Researcher: The target is a DUF1737 domain-containing protein from Paracoccaceae: MSTLYRFLSEQDTSAFCHKVSKALAQGWTLYGSPTQSFDATYGVMRCGQAVIKEVAADYTPDMKLGEQ

The starting binder is a nanobody: EVQLVESGGGLVEAGGSLRLSCVASGLTDDIEALAWFRQVPGQEREFVSHIYWIGGSTYYADSVKGRFTISRDNAKNAMYLQMNELKPDDTAVYYCAARDSDNDDYSGESYADFWGQGTQVTVSS

This is the structural model for those sequences.
């Protein structure tokens, strides 16, 4: 078994909330507090949230994390 | 296989309008957003606008906000970019792009997983 890690990110809109909610529905769990940071290139806030998932297989760098 | 085909580019005078279309085929449930990027020769593709598939949230680069409008037509699997008040600086090849929900990259051209061939927009002064 292995623990997989993703750091989900999106601009500060409802799209971020939907992105996180979709990951939760697929079996990921929240890890730690969400973050916000300023994206100076576009003058907007950007949100982030780490999520983790336990999987039966060993971690492999050869596949996308969401497919493992 | 995801395929994206742009159309609607052309030559237009400054202050004019154009509407770009992107017809998508092969979209899977894993596609989370469609986007427009543009590219001037010798530069990386730059973000213009995106529309999030679930919830329909839209976002625009500051340089086009208030002038460009992204929209979609689910029945036609199409996305549109209405470009008003065009400026010479808007001259570029415009690309339709699609982002997979499993993509963990958020910067530059790695933002998107699938790209169209591009359509030229030229704004004359």
């Amino acid at each position: 078994m292995s623990t997989l890690y993703r750091f989900l990110s999106e601009q500060d809109t409802s799209a971020f909330c939907h992105k996180v909610s979709k990951a939760l529905a697929q079996g990921w769990t929240l890890y730690g507090s969400p973050t916000q940071s300023f994206d100076a290139t576009y003058g907007v806030m950007r949100c982030g949230q780490a999520v983790i998932k336990e999987v039966a297989a060993d971690y492999t760098p050869d596949m996308k994390l969401g497919e493992q | 296989e995801v395929q994206l085909v742009e159309s609607g580019g052309g030559l237009v005078e400054a202050g004019g309008s154009l509407r770009l279309s992107c017809v998508a085929s092969g979209l899977t449930d894993d596609i989370e957003a469609l986007a427009w990027f543009r590219q001037v020769p010798g530069q990386e593709r730059e973000f213009v606008s995106h529309i999030y598939w679930i919830g329909g949230s839209t976002y625009y680069a500051d340089s086009v906000k208030g002038r460009f409008t992204i929209s979609r037509d689910n029945a036609k699997n199409a996305m549109y970019l209405q470009m008003n008040e065009l400026k010479p600086d808007d001259t570029a090849v415009y690309y339709c792009a699609a982002r997979d929900s499993d993509n963990d990259d958020y910067s530059g051209e790695s933002y998107a997983d699938f790209w169209g061939q591009g359509t030229q927009v030229t704004v004359s002064s």

How does it sit?

Modeller: All structures and outcomes here come from computation, not measurement. Numbering is sequential along each chain, not an antibody scheme.

The binder's Glu32, Asp104 and Asp113 form salt bridges with target Lys19, Arg6 and Lys64, respectively. In its CDR2 loop, Tyr52 and Ile54 rest on the target's helical Ala15 and His18, while Tyr59 covers target strand residues Gln11 and Val44. Framework Phe47 meets target Tyr42.

Researcher: The first round changes binder Trp53 to Leu, Tyr59 to Leu, Ser101 to Asp and Tyr106 to Asn. What happens?

Modeller: It is predicted to bind far more tightly and becomes the incumbent, the design that replacements build on. Leu59 adds target Tyr42 to the old contacts, Asp101 turns a hydrogen bond with target Lys22 into a salt bridge, and Asn106 hydrogen-bonds to target Arg46 instead of Ser9. Position 53 has no steady contact either way. No single replacement can take the credit.

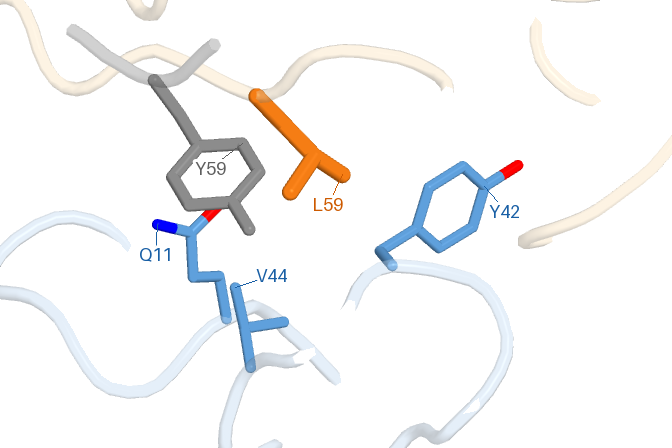
Tyr59 to Leu beside target Gln11, Tyr42 and Val44, with the old side chain gray, the new orange and target residues blue. Here and below, any dashes link polar atoms that lie close in one sampled model; the text counts only contacts that most of the models share.

Researcher: What about Tyr52 to Arg with Leu59 to Tyr?

Modeller: Predicted binding is far weaker, so the incumbent stays. No reliable placement emerges. Tyr52 lay against target Glu10 and Ala15, where a long, charged arginine may fit poorly.

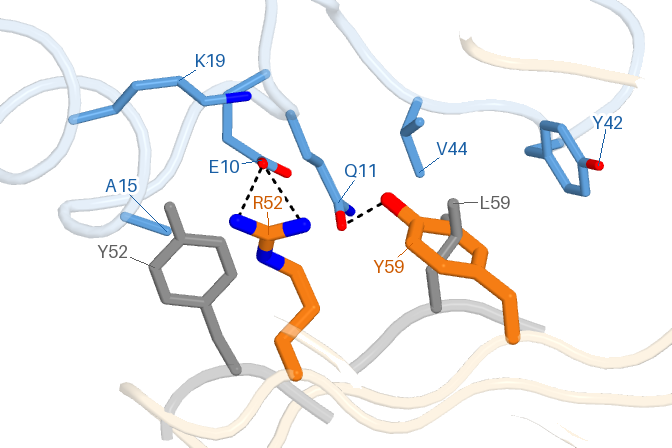
Tyr52 to Arg and Leu59 to Tyr near target Glu10, Ala15 and Tyr42.

Researcher: Asp29 to Phe and Asp104 to Gln?

Modeller: This pair is predicted to bind far more weakly, with an uncertain pose. Asp29 held target Lys22 through a backbone hydrogen bond, and neutral glutamine cannot keep Asp104's salt bridge to target Arg6.

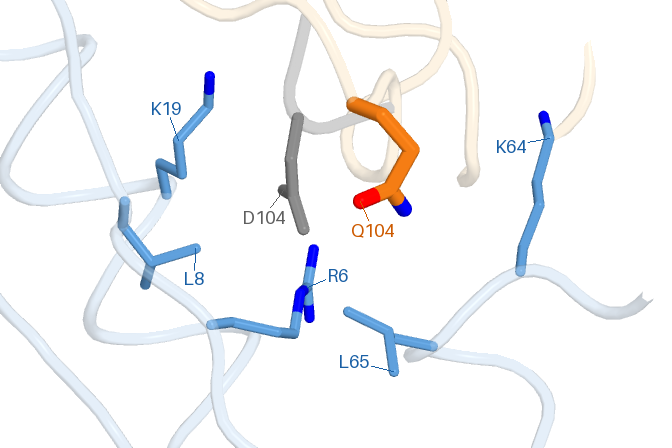
Asp104 to Gln near target Arg6 and Leu8.

Researcher: Tyr52 to Ile and Ile54 to Tyr?

Modeller: The design is predicted to bind more tightly, and both carry forward. Ile54 touched only target His18; Tyr54 hydrogen-bonds to it and spreads across Ser14 and Ala15. The smaller Ile52 keeps target Glu10 but releases Ala15. Broader coverage of the helix may outweigh losses elsewhere, including binder Ser57's bond to target Thr13.

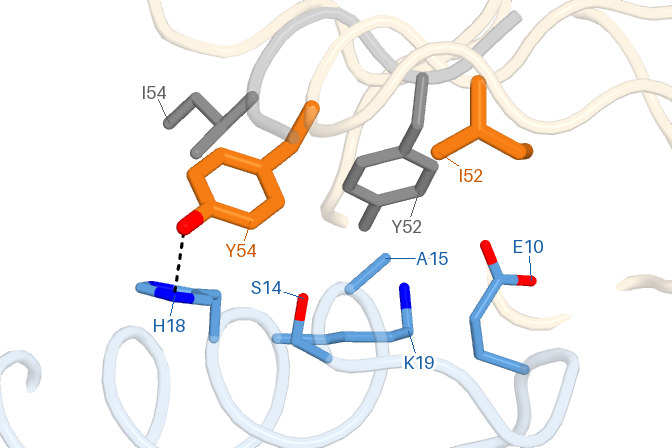
Tyr52 to Ile and Ile54 to Tyr beside target Glu10, Ala15 and His18.

Researcher: Asp30 to Asn and Asp104 to Arg?

Modeller: Binding is modelled as far weaker. Position 30's salt bridge with target Lys22 becomes a hydrogen bond. Arg104 loses the bridge to target Arg6 and approaches Arg46, suggesting repulsion in place of attraction.

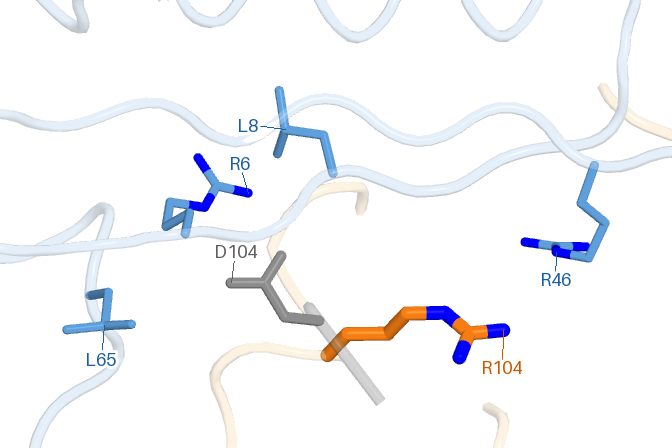
Asp104 to Arg near target Arg6 and Arg46.

Researcher: How about Glu32 to Lys and Ile52 to Tyr?

Modeller: The variant is expected to bind far more weakly, and cannot be placed reliably. Lysine puts a positive charge where Glu32 paired with target Lys19, and tyrosine adds bulk where Ile52 met target Glu10.

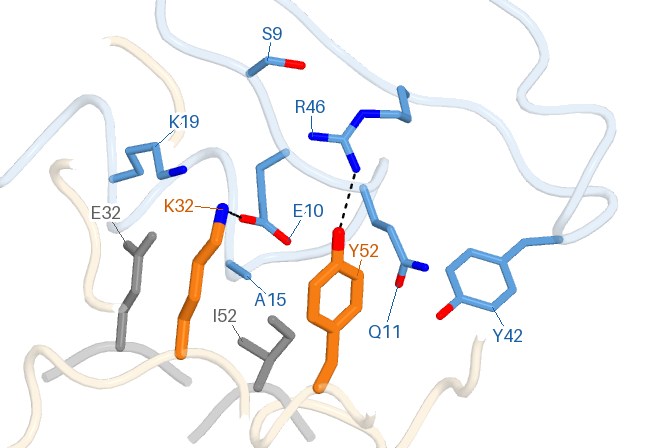
Glu32 to Lys and Ile52 to Tyr near target Glu10 and Lys19.

Researcher: Tyr54 to Arg, Asp101 to Ala, Asn106 to Asp and Asp113 to Trp?

Modeller: Far weaker binding is predicted, without a dependable structure. The replacements remove the ring on the target helix and the acids paired with target Lys22 and Lys64, any of which might matter.

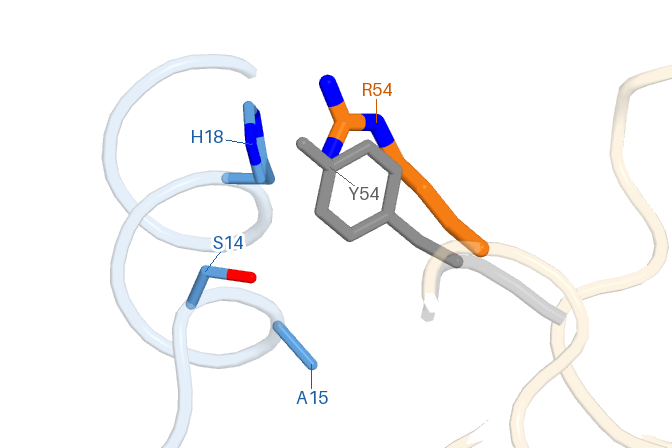
Tyr54 to Arg near target Ser14, Ala15 and His18.

Researcher: Asp30 to Gln, Tyr54 to Asn, Asp100 to Tyr and Asn106 to Gln?

Modeller: This is predicted to bind far more weakly than the incumbent. Gln30 loses the salt bridge to target Lys22, Asn54 retains only target His18, and Gln106 bonds to target Ser9's backbone instead of Arg46. Position 100 just grazes target Lys64 either way.

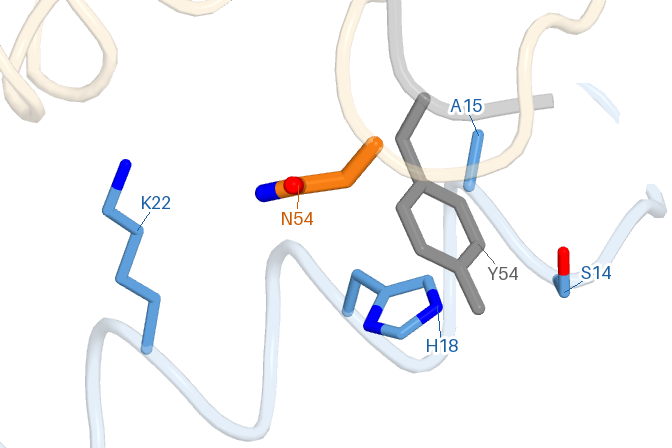
Tyr54 to Asn near target Ala15 and His18.

Researcher: Asp102 to Trp with Asn106 to His?

Modeller: Computed binding weakens sharply. Trp102 lies against target Arg6 and Gly66 but gives up a salt bridge to Lys64, while His106 loses the hydrogen bond to target Arg46. The new packing apparently cannot compensate.

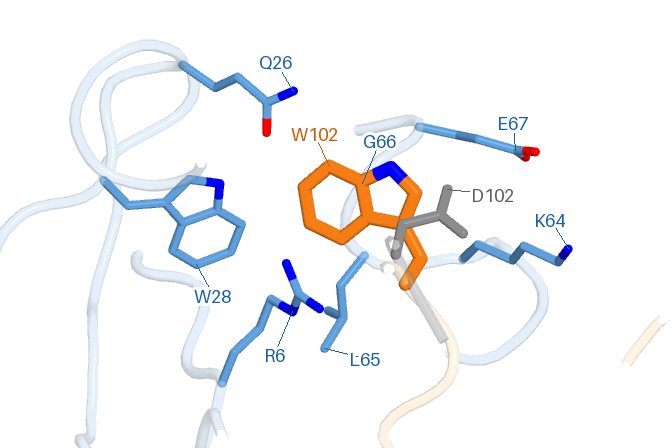
Asp102 to Trp near target Arg6, Lys64 and Gly66.

Researcher: Asp30 to Asn, Leu59 to Val, Asp104 to Thr and Asp113 to Tyr?

Modeller: The prediction is much weaker binding, with no trustworthy pose. The acids facing target Lys22, Arg6 and Lys64 all become neutral, probably eroding the charge match, and valine shortens the side chain at target Tyr42 and Val44.

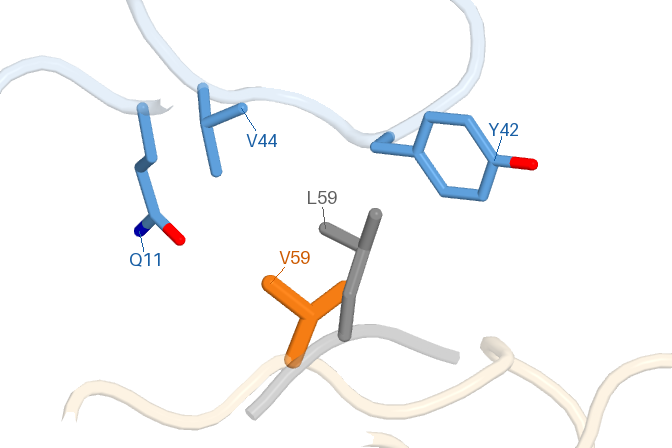
Leu59 to Val near target Tyr42 and Val44.

Researcher: Tyr54 to Gly, Leu59 to Tyr, Asp101 to Ser and Asn106 to Tyr?

Modeller: That combination is predicted to bind far more weakly. Lacking a side chain, Gly54 only brushes target Ala15. Tyr59 leaves target Tyr42 and Val44 for Gln11 and Thr13, Ser101 keeps a hydrogen bond but no salt bridge to target Lys22, and Tyr106 trades target Arg46 for Ser9 and Lys19.

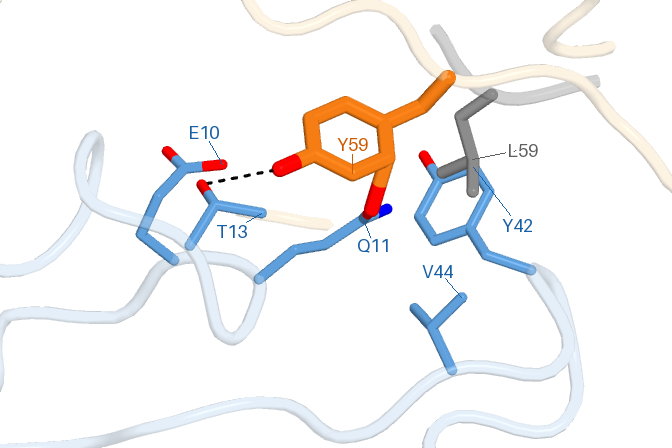
Leu59 to Tyr near target Gln11, Thr13 and Tyr42.

Researcher: Glu32 to Leu and Asp101 to Ser?

Modeller: This is predicted to bind more tightly and becomes the incumbent. Leu32 exchanges a salt bridge with target Lys19 for packing against Glu10, Ala15 and Lys19. Ser101 loses the bridge to target Lys22 and hardly makes contact, while binder His50 gains a hydrogen bond to target Gln11. Leucine may suit the carbon portions of its neighbours while avoiding repulsion from target Glu10, though its effect is not isolated.

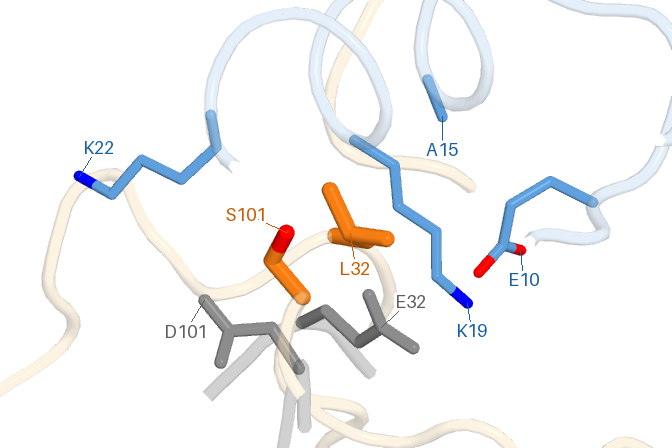
Glu32 to Leu and Asp101 to Ser beside target Glu10, Ala15, Lys19 and Lys22.

Researcher: Tyr54 to Trp and Asn103 to Glu?

Modeller: Expected binding is far weaker, and the pose is unresolved. Tryptophan may be too large where Tyr54 met target Ala15 and His18. Asn103's hydrogen bond to target Lys19 involved backbone, so it explains little.

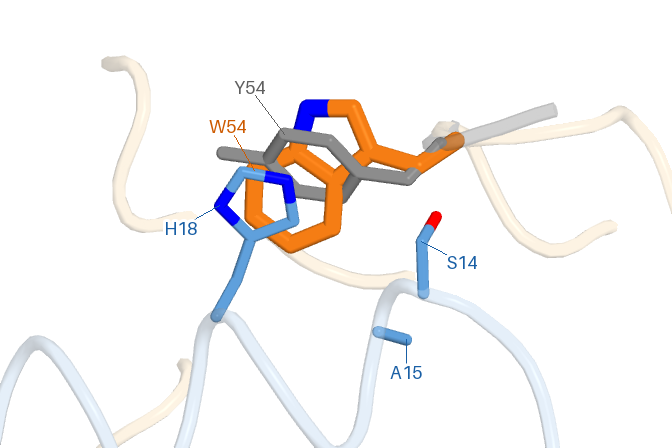
Tyr54 to Trp near target Ala15 and His18.

Researcher: Leu32 to Phe, Leu59 to Thr, Ser101 to Val and Asp104 to Ser?

Modeller: It is predicted to bind far more weakly, in no clear arrangement. Both packing leucines go, along with the acid paired with target Arg6, so the cause cannot be singled out.

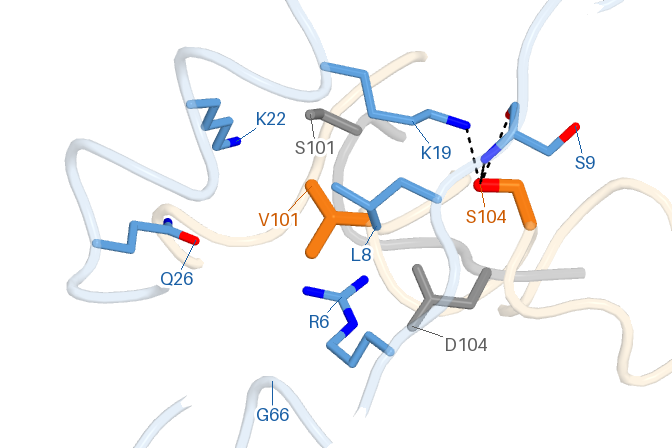
Ser101 to Val and Asp104 to Ser near target Arg6, Lys19 and Lys22.

Researcher: Leu32 to Glu, Tyr54 to Ile, Leu59 to Tyr and Asn106 to Tyr?

Modeller: These reversions give far weaker predicted binding. Glu32 regains its bridge to target Lys19 but sits near the negative Glu10. Ile54 loses target Ala15, Tyr59 loses target Val44, and Tyr106 leaves target Arg46 for Ser9 and Lys19.

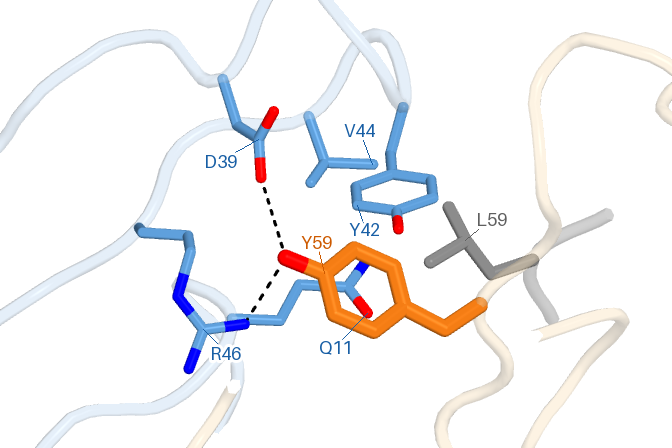
Leu59 to Tyr near target Tyr42, Val44 and Arg46.

Researcher: Asp30 to Ser, Leu32 to Glu, Tyr54 to Ile and Leu59 to Tyr?

Modeller: Again, it is predicted to bind far more weakly. The new contacts are uncertain, but serine cannot keep Asp30's salt bridge to target Lys22, and three packing residues change with it.

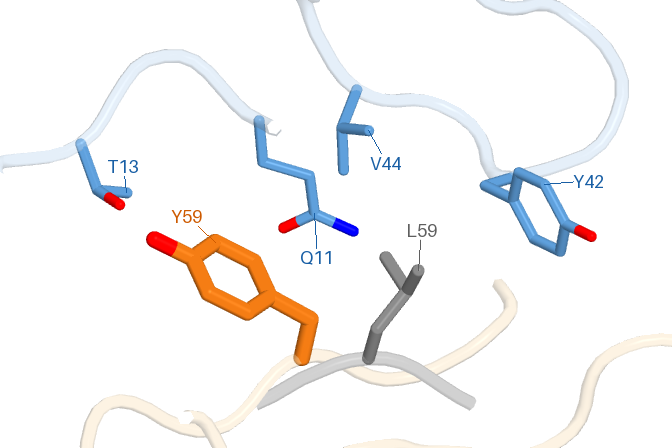
Leu59 to Tyr near target Gln11, Tyr42 and Val44.

Researcher: Arg99 to Asn and Ser101 to Asp?

Modeller: Modelled binding drops steeply, with no reliable pose. Arg99 bridged to target Glu10 despite lying near Lys19 and Arg46. Since earlier incumbents carried Asp101, losing the arginine seems the likelier cause.

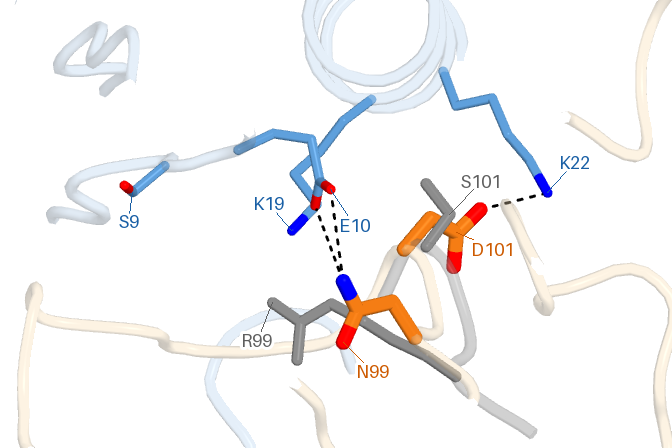
Arg99 to Asn and Ser101 to Asp near target Glu10, Lys19 and Lys22.

Researcher: Arg99 to Ile and Asn103 to Ser?

Modeller: This too is predicted to bind far more weakly. Isoleucine cannot form the bridge to target Glu10, and with the placement unsettled, the fate of Asn103's backbone bond to target Lys19 is unknown.

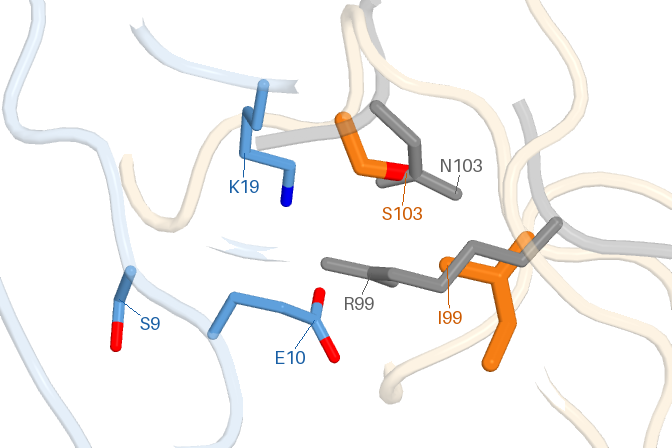
Arg99 to Ile and Asn103 to Ser near target Glu10 and Lys19.

Researcher: His50 to Thr, Leu59 to Ala, Arg99 to Tyr and Asn106 to Trp?

Modeller: Far weaker binding is expected, and no dependable complex appears. The old side chains engaged target Gln11, Tyr42, Val44, Glu10 and Arg46, so several supports are probably disturbed together.

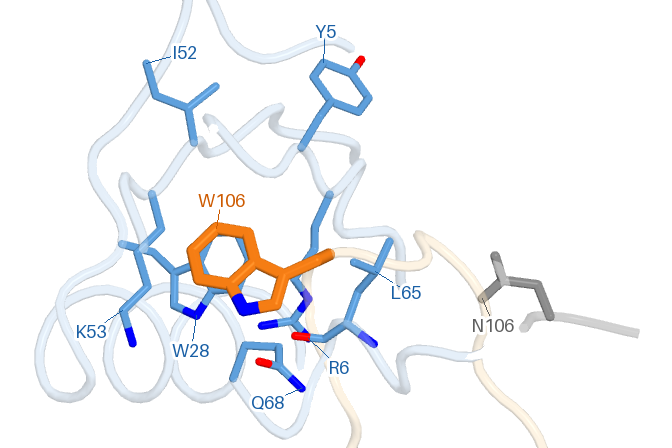
Asn106 to Trp, with the variant laid onto the earlier design's pose and target Tyr5, Arg6 and Trp28 drawn.

Researcher: Which design is best overall?

Modeller: The one from round twelve, predicted to bind far more tightly than the start: EVQLVESGGGLVEAGGSLRLSCVASGLTDDILALAWFRQVPGQEREFVSHIILYGGSTLYADSVKGRFTISRDNAKNAMYLQMNELKPDDTAVYYCAARDSDNDDNSGESYADFWGQGTQVTVSS

It carries Glu32 to Leu, Tyr52 to Ile, Trp53 to Leu, Ile54 to Tyr, Tyr59 to Leu and Tyr106 to Asn, and its interface is confidently modelled.

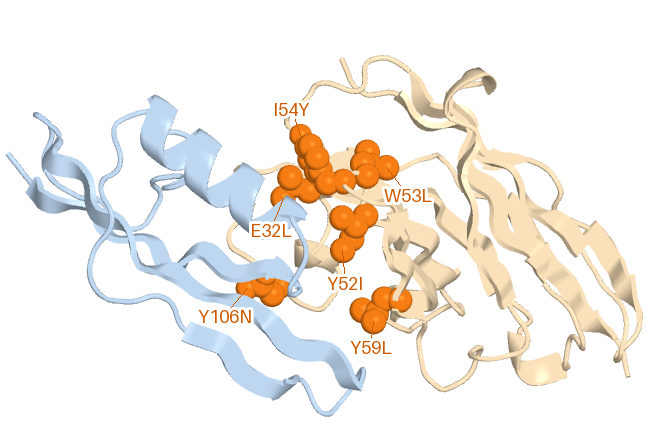
The final complex, with the target pale blue, the binder pale orange and side chains that differ from the start as orange spheres.

Researcher: What does this target want from a binder?

Modeller: Replacements came in groups, so individual preferences are inferred. For packing, the predictions favor Leu32 and Tyr54 on the target helix, Ile52 by target Gln11 and Thr13, and Leu59 with Phe47 around target Tyr42. For polar contacts, they favor acids at binder positions 30 and 104 facing target Lys22 and Arg6, Arg99 facing target Glu10, and a compact Asn106 bonding to target Arg46. Binder position 101 need not be acidic.

They disfavor adding positive charge against this lysine- and arginine-rich surface, removing those two acids, or replacing Tyr54, Leu59 or Asn106. A salt bridge is not automatically best: at binder position 32, between opposite target charges, they lean toward a nonpolar side chain.